# Binding Ribosomal Protein uL5 with a Minibinder, Residue by Residue

Our target was the bacterial large ribosomal subunit protein uL5.

Target sequence: MKSLLEKINKDLRPTLQKELGVKNIHSLPSVAKTVINVGIRSDVGDKKVIENIIQDLKAIAGQSPVKTLAKKSVSAFKVREGQVVGLMVTLRGRRMYDFLDKLMNVTLARVRDFRGLEEKGFDSSGNYSIGLKDQTAFPEISSDQMKTPFGLQVTIVMRAENKDHAKKFLKLIGLPLKK

Starting binder, the first working design: DEELEALFKAVAEKFRSDVADVDDESEALNSAYFAFGNKIVASADDAEEFTKYFNKFLAYLREQQ

Backbone model:
Amino acid sequence: MKSLLEKINKDLRPTLQKELGVKNIHSLPSVAKTVINVGIRSDVGDKKVIENIIQDLKAIAGQSPVKTLAKKSVSAFKVREGQVVGLMVTLRGRRMYDFLDKLMNVTLARVRDFRGLEEKGFDSSGNYSIGLKDQTAFPEISSDQMKTPFGLQVTIVMRAENKDHAKKFLKLIGLPLKK
Amino acid sequence: DEELEALFKAVAEKFRSDVADVDDESEALNSAYFAFGNKIVASADDAEEFTKYFNKFLAYLREQQ
């Protein structure tokens, strides 16, 4: 079975070059990185809960996340100095494309009542952000255990000349946008 | 610096709109984290840079009280 990266390089680049009218193949859009970001609520005080979230995210992404720590207390959010407020994984290269393949072809299909992604997820540069309400859509996550659900934000960071080129690329590789 | 403050302002406006009816400080933090992430993860080189800017954003929000 061809990997998504192999499909892009062998099958999809010629199509995209013709569609966009780009002379230089190095000007074709590509995915620069994919960032998986998880917010940790300030009322999560149990380090075991945070460690469980870390293990789930590690299973999902295929690499260990990095903690985002608050540098100073912020009483408005009940956050203490040194508290973990988020987790982040940055994926690049083949691991990134394998994750995107899984996301588009397995994970999103498992989301309840999934009707397609909305156009509003694109930013002005053509990057796309996907919010997932919990981790259970990912096949790596066992439903056998009682776990605290956590939301994930997946951001596909594009390298493209403009938003239109980025959109066309993402649609071509299989991003399931709402019709 | 001026571009960063304009970004913080835009994110703060969206964040406040998103949490207008939210009384839960833990949920508000989570909303701030995702709203900021939505705007900055593309620009941050790595998690360290993201953490630096998120903490600056938290300081910005604290000063707006």

Everything that follows, the shapes of the complexes as well as the verdicts on binding, was calculated from predicted interfaces; none of it has been measured.

## Where helices 2 and 3 face the target

The first variant carried L29K + F50T, one edit on each of the binder's two main contact helices. Its predicted affinity fell sharply, so the working design stayed as it was. Leu29, on helix 2, had sat against the target's Ser42, Phe77, Val79 and Val85. Phe50, on helix 3, had covered the target's Thr68 and Met88. No reliable docked arrangement came back for the variant, so we could not read its new contacts. A likely reason is that a charged lysine and a small, polar threonine suited these largely greasy surroundings poorly, but the pair was tested together and the blame could not be divided.

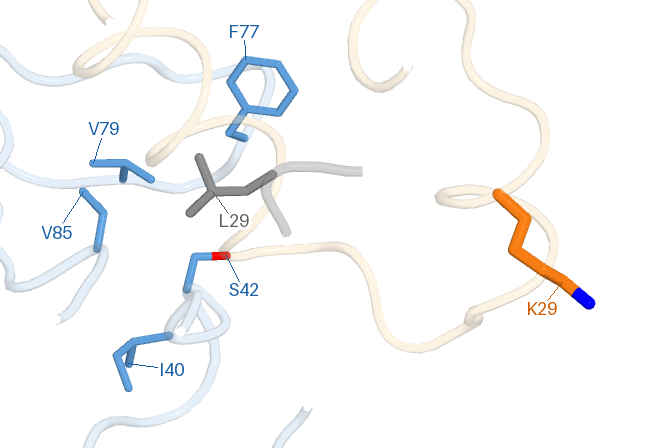
L29K, with the old side chain in gray, the new one in orange and the target's Ile40, Ser42, Phe77, Val79 and Val85 in blue, the variant laid onto the earlier design's pose. Here and below, any dashes link polar atoms that lie close in one sampled model; the text follows the consensus of the predictions, so the two can differ.

## The first turns of helix 2

Next came E25N + N30S + A32Y + F54Q, three edits on helix 2 and one on helix 3. The calculation strongly disfavored this variant, and none of the four was kept. Before the change, Glu25 lay against the target's Phe77 and Lys78, Asn30 against its Gly39 and Arg41, and Phe54 against its Val85, while Ala32 only grazed Phe77. Again the model could not place the binder with confidence. Swapping Phe54 for a polar glutamine may have cost greasy contact with Val85, yet any of the four could have done the damage.

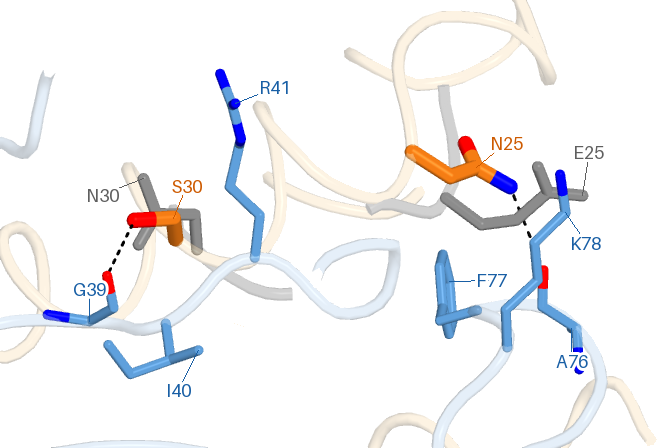
E25N and N30S, drawn with the target's Gly39, Ile40, Arg41, Ala76, Phe77 and Lys78.

The following variant held a single edit, E25P, at the start of helix 2. It was expected to be a stronger binder, and Pro25 entered the working design. The contacts hardly explained this: Glu25 had rested on the target's Phe77 and Lys78, and Pro25 rested on the same two residues. The glutamate's negative charge beside Lys78 was evidently not essential in the model. Since proline is often well accommodated in the first turn of a helix, the gain may have come from the binder's own shape, though that is only an inference.

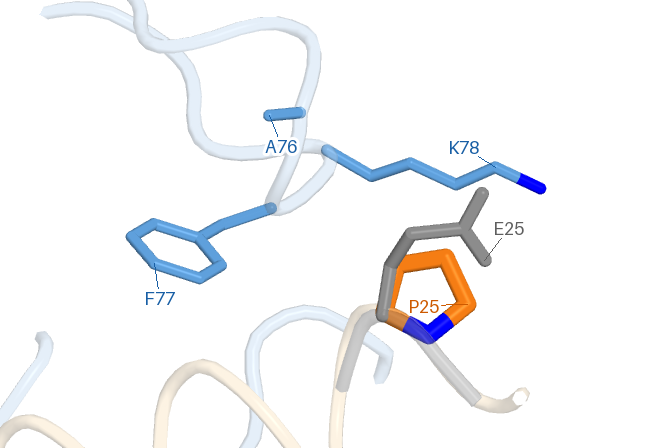
E25P, drawn with the target's Ala76, Phe77 and Lys78.

## The aromatic residue at position 34

With Pro25 in place, F34N was tried alone, midway along helix 2. This variant was expected to be a weaker binder, and Phe34 stayed. The phenylalanine had packed against the target's Val38, Gly39, Gly151 and Gln153, and its backbone had hydrogen-bonded to Gln153. Asn34 made only slight contact with Gly39 and Gln153, and the backbone bond was gone. Elsewhere, Tyr33 picked up the target's Val85 and the backbone of Asp45 bonded to the target's Arg92, but these did not make up the difference. Asparagine is smaller and more polar than phenylalanine, which probably explains the lost coverage.

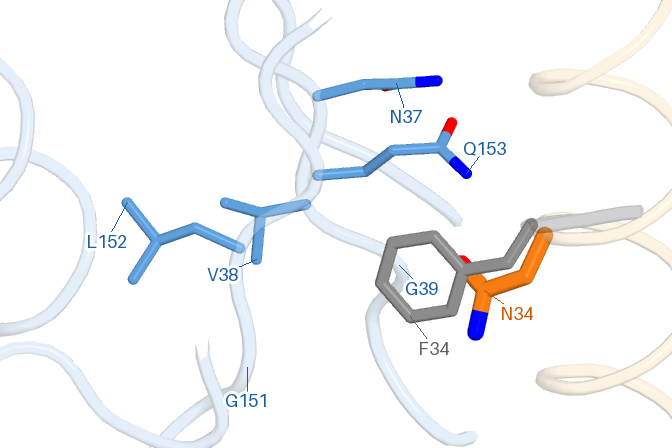
F34N, drawn with the target's Asn37, Val38, Gly39, Gly151, Leu152 and Gln153.

## The edges of the two helices

E27W + R62Y put aromatic side chains at two positions near the rim, one on each helix. Predicted affinity decreased, and neither edit was carried forward. Glu27 had scarcely met the target's Arg41, and Arg62 had scarcely met its Ser73. Trp27 now packed on Arg41 and Tyr62 on the target's Val74, so both edits gained contact. Meanwhile the neighboring Ser26 let go of Arg41 and exchanged its hydrogen bonds to Ser42 and the backbone of Asp43 for one to the Asp43 side chain. That reshuffling may have mattered, but the contacts gave no clear account of the drop.

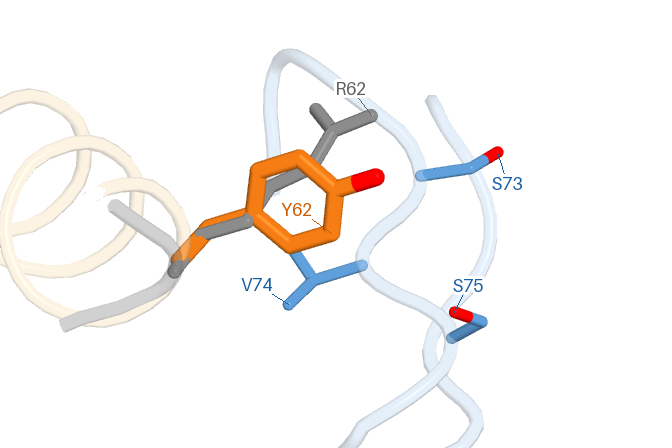
R62Y, drawn with the target's Ser73, Val74 and Ser75.

Position 27 came up again in E27F + A42M, the second edit lying near the far end of helix 2. Predicted affinity dropped steeply, and the working design was unchanged. Glu27 had made little contact, whereas Ala42 had sat against the target's Val157. With no dependable pose for the variant, the new side chains could not be placed. Methionine is much bulkier than alanine, so crowding near Val157 was possible, but the phenylalanine at 27 could equally have been responsible.

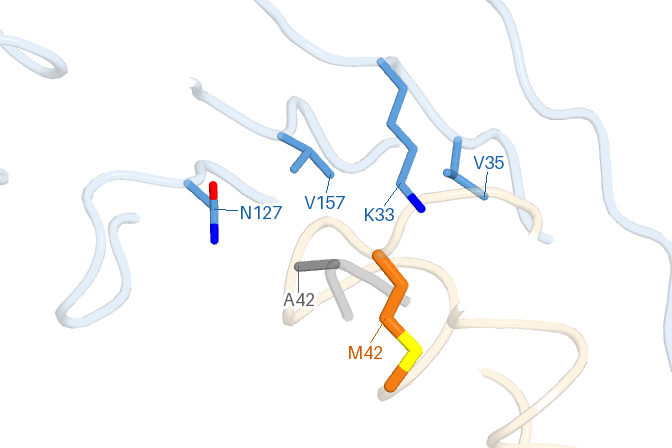
A42M, drawn with the target's Lys33, Val35, Asn127 and Val157, the variant laid onto the earlier design's pose.

## The middle of helix 2

Four helix 2 edits then arrived together: A28R + N30Q + Y33F + N38R. The variant was expected to enhance affinity, and all four joined Pro25 in the working design. Arg28 kept the contact with the target's Phe77 that Ala28 had made. Gln30 stayed on Gly39, added Arg41, and hydrogen-bonded to the backbone of Gly39. Tyr33 had bonded to the target's Asn37 and Thr68; Phe33 lost those bonds but still packed on Asn37, Val38, Gly39, Thr68 and Gly86. Arg38 packed on Ser129 where Asn38 had hydrogen-bonded to it, and kept the backbone bond to Gln153. Longer polar side chains at 28, 30 and 38 may have reached the target better, but no single edit could claim the gain.

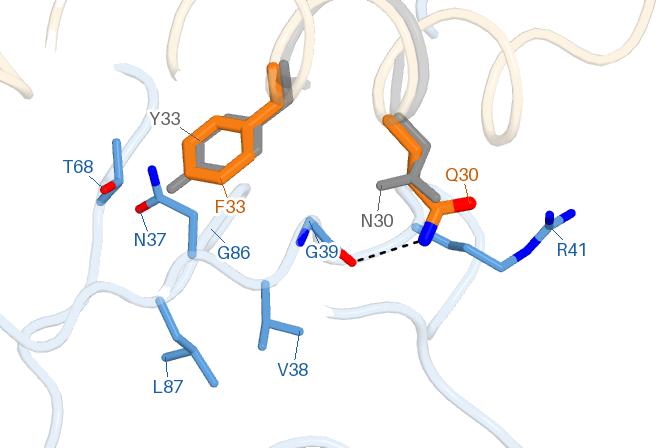
Y33F and N30Q, drawn with the target's Asn37, Val38, Gly39, Arg41, Thr68, Gly86 and Leu87.

L29I + F50S returned to the two facing positions of the opening variant. It was disfavored by the calculation, and Leu29 and Phe50 remained. On paper little had moved: Ile29 touched the target's Ser42, Phe77, Val79 and Val85 just as Leu29 had, and Ser50 still met Met88. Ser26 lost its hydrogen bonds to the Ser42 backbone and to Asp43. Serine offers far less greasy surface than phenylalanine, which may account for the decline, although the two edits were not separated.

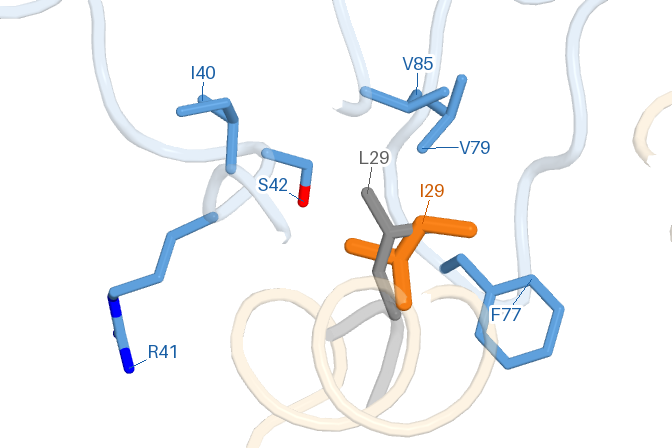
L29I, drawn with the target's Ile40, Arg41, Ser42, Phe77, Val79 and Val85.

F34N was then repeated, alone, in the updated working design. Once more it was expected to reduce affinity, and Phe34 was retained. The phenylalanine's packing on the target's Val38 and Gly39 disappeared, as did the backbone hydrogen bond to Gln153; Asn34 kept only packing on Gln153. Phe33 gained Val85 and Arg38 gained Gln153, while Gln30 lost Arg41 and Ser26 lost two hydrogen bonds. The same reasoning held as before: a small polar side chain seemed a poor replacement for a broad aromatic one.

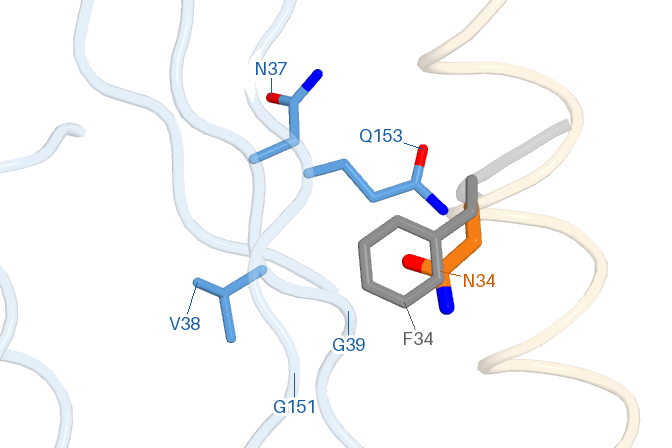
F34N in the updated design, drawn with the target's Asn37, Val38, Gly39, Gly151 and Gln153.

One residue earlier, F33K was tested by itself. Predicted affinity was essentially unchanged, so Phe33 stayed. The two side chains worked quite differently. Phe33 had packed on the target's Asn37, Val38, Gly39, Thr68 and Gly86. Lys33 kept Thr68 and Gly86, and its side chain hydrogen-bonded to Asn37 and to the backbone of Val38 and Leu87. Its own backbone also bonded to Asn37. New polar contacts probably offset the lost aromatic packing.

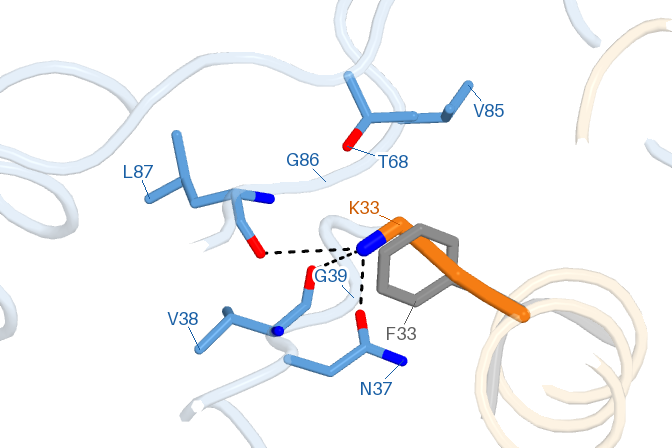
F33K, drawn with the target's Asn37, Val38, Gly39, Thr68, Val85, Gly86 and Leu87.

## The far end of helix 2

V41A + A42W changed two neighbors near the end of helix 2. It was expected to be a much weaker binder, and both original residues stayed. Val41 had packed on the target's Val35 and Thr155, with a backbone hydrogen bond to Lys33; Ala41 kept the packing but lost the bond. Trp42 left Val157 and packed on Asn127 instead, and the whole binder shifted its pose. The large tryptophan was probably hard to fit where a small alanine had been, though the loss of bulk at 41 may have contributed.

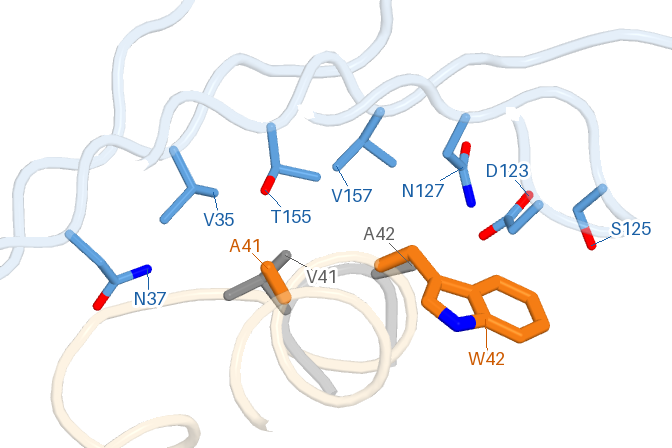
V41A and A42W, drawn with the target's Val35, Asn37, Asp123, Ser125, Asn127, Thr155 and Val157.

The same two positions changed again in V41I + A42P. This time predicted affinity rose, and Ile41 and Pro42 entered the working design. Ile41 held on to the target's Val35, Thr155 and the Lys33 backbone bond, and added Met88. Pro42 kept Val157 and added Asn127. Nearby, Arg38 gave up its backbone bond to Gln153, while its side chain hydrogen-bonded to the backbone of the target's Lys120 and packed on Gly121. A slightly larger greasy residue at 41 and a compact one at 42 seemed to suit this region, but the pair could not be split.

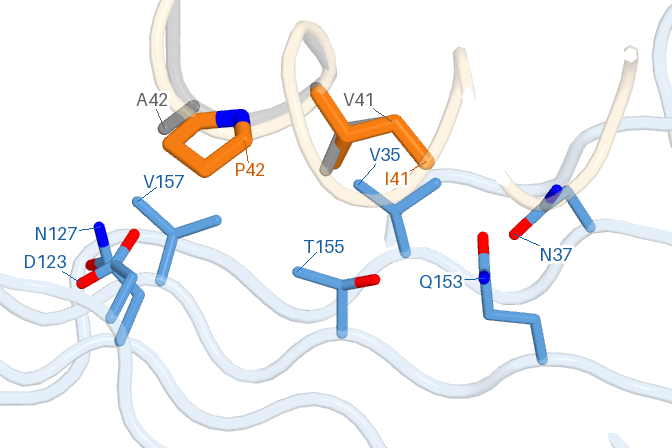
V41I and A42P, drawn with the target's Val35, Asn37, Asp123, Asn127, Gln153, Thr155 and Val157.

## Across both helices

E27D + A32V + A44G + F54P spread four edits over helix 2, the loop after it and helix 3. Predicted affinity collapsed, and nothing was carried forward. Glu27 and Ala32 had made only passing contact with the target's Arg41 and Phe77. Ala44 had offered a backbone hydrogen bond to Lys33, and Phe54 had packed on Val85. The variant had no trustworthy pose. Proline tends to disrupt a helix when placed within it, so F54P was a plausible culprit, but not an isolated one.

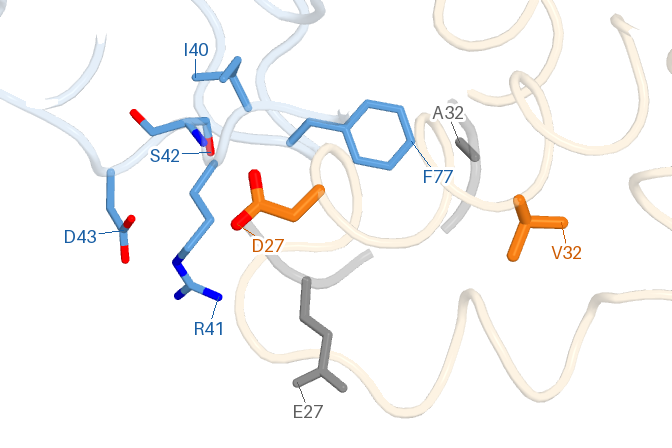
E27D and A32V, drawn with the target's Ile40, Arg41, Ser42, Asp43 and Phe77, the variant laid onto the earlier design's pose.

## Back along helix 2

F34N + G37A combined the familiar asparagine with an edit one turn further on. The calculation strongly disfavored it, and Phe34 and Gly37 stayed. Asn34 again had only faint contact with the target's Gly39 and Gln153. Gly37 had grazed Gln153, and Ala37 did little more, brushing Asn37 and Gln153. Arg38 lost Gly121 and Pro42 lost Val157, while Thr51 gained a hydrogen bond to Thr68. Losing the aromatic at 34 fitted the earlier declines; whether G37A deepened this one remained unclear.

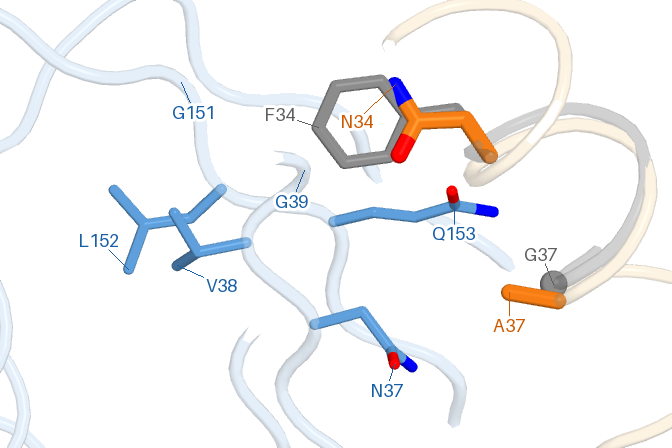
F34N and G37A, drawn with the target's Asn37, Val38, Gly39, Gly151, Leu152 and Gln153.

Finally, S26G was tested alone near the start of helix 2. It was expected to bind about as well as the working design, and Ser26 was kept. The serine had packed on the target's Arg41 and hydrogen-bonded to Ser42 and Asp43, through both their side chains and their backbones. Gly26, with no side chain to offer, barely met Arg41 and Ser42. Those polar contacts, near the rim, seemed to contribute little to the prediction.

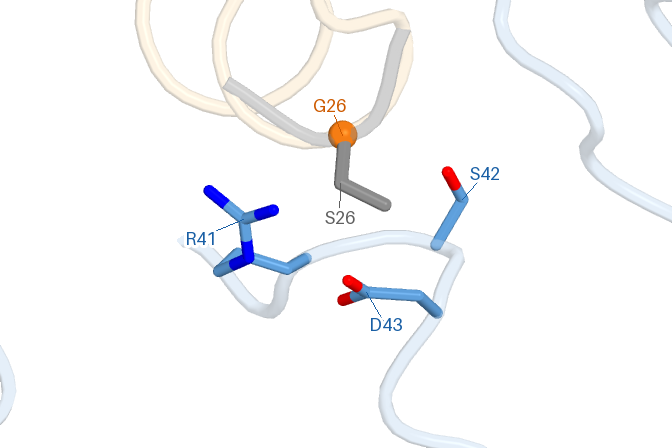
S26G, drawn with the target's Arg41, Ser42 and Asp43.

That left the working design with E25P + A28R + N30Q + Y33F + N38R + V41I + A42P as the overall best, expected to be a much stronger binder than the starting sequence.

Final binder: DEELEALFKAVAEKFRSDVADVDDPSERLQSAFFAFGRKIIPSADDAEEFTKYFNKFLAYLREQQ

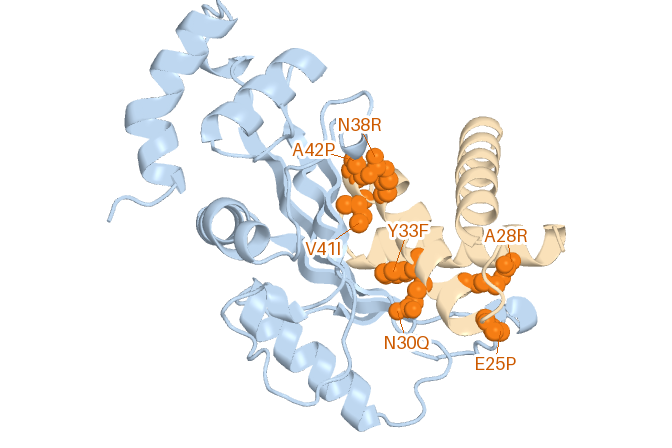
The whole final complex, with the target in pale blue, the binder in pale orange and the side chains that differ from the start as orange spheres.

## What this target wants from a binder

The predictions favored a binder whose helix 2 ran along the target's strands, with helix 3 supporting it. The clearest lesson was at position 34: an aromatic side chain was favored against Val38, Gly39 and Gln153, and asparagine there was disfavored in every variant, twice as the only edit. Proline at 25 was also supported by a single-edit test.

Greasy residues looked right at 29 and 50, facing Phe77, Val79, Val85 and Met88, since both polar replacements at 50 came with losses. Even so, 29 and 50 always changed together. At 41, isoleucine was favored alongside a compact proline at 42, while larger methionine or tryptophan at 42 appeared only in variants that fared much worse. Longer polar side chains at 28, 30 and 38 belonged to a favorable group, without individual proof.

Some positions were forgiving. Phenylalanine and lysine were nearly interchangeable at 33, as were serine and glycine at 26, so a hydrogen bond in the model did not guarantee a predicted gain. The predictions advised caution with aromatics at 27 and with replacing Phe54 by glutamine or proline, though those warnings came only from combined edits.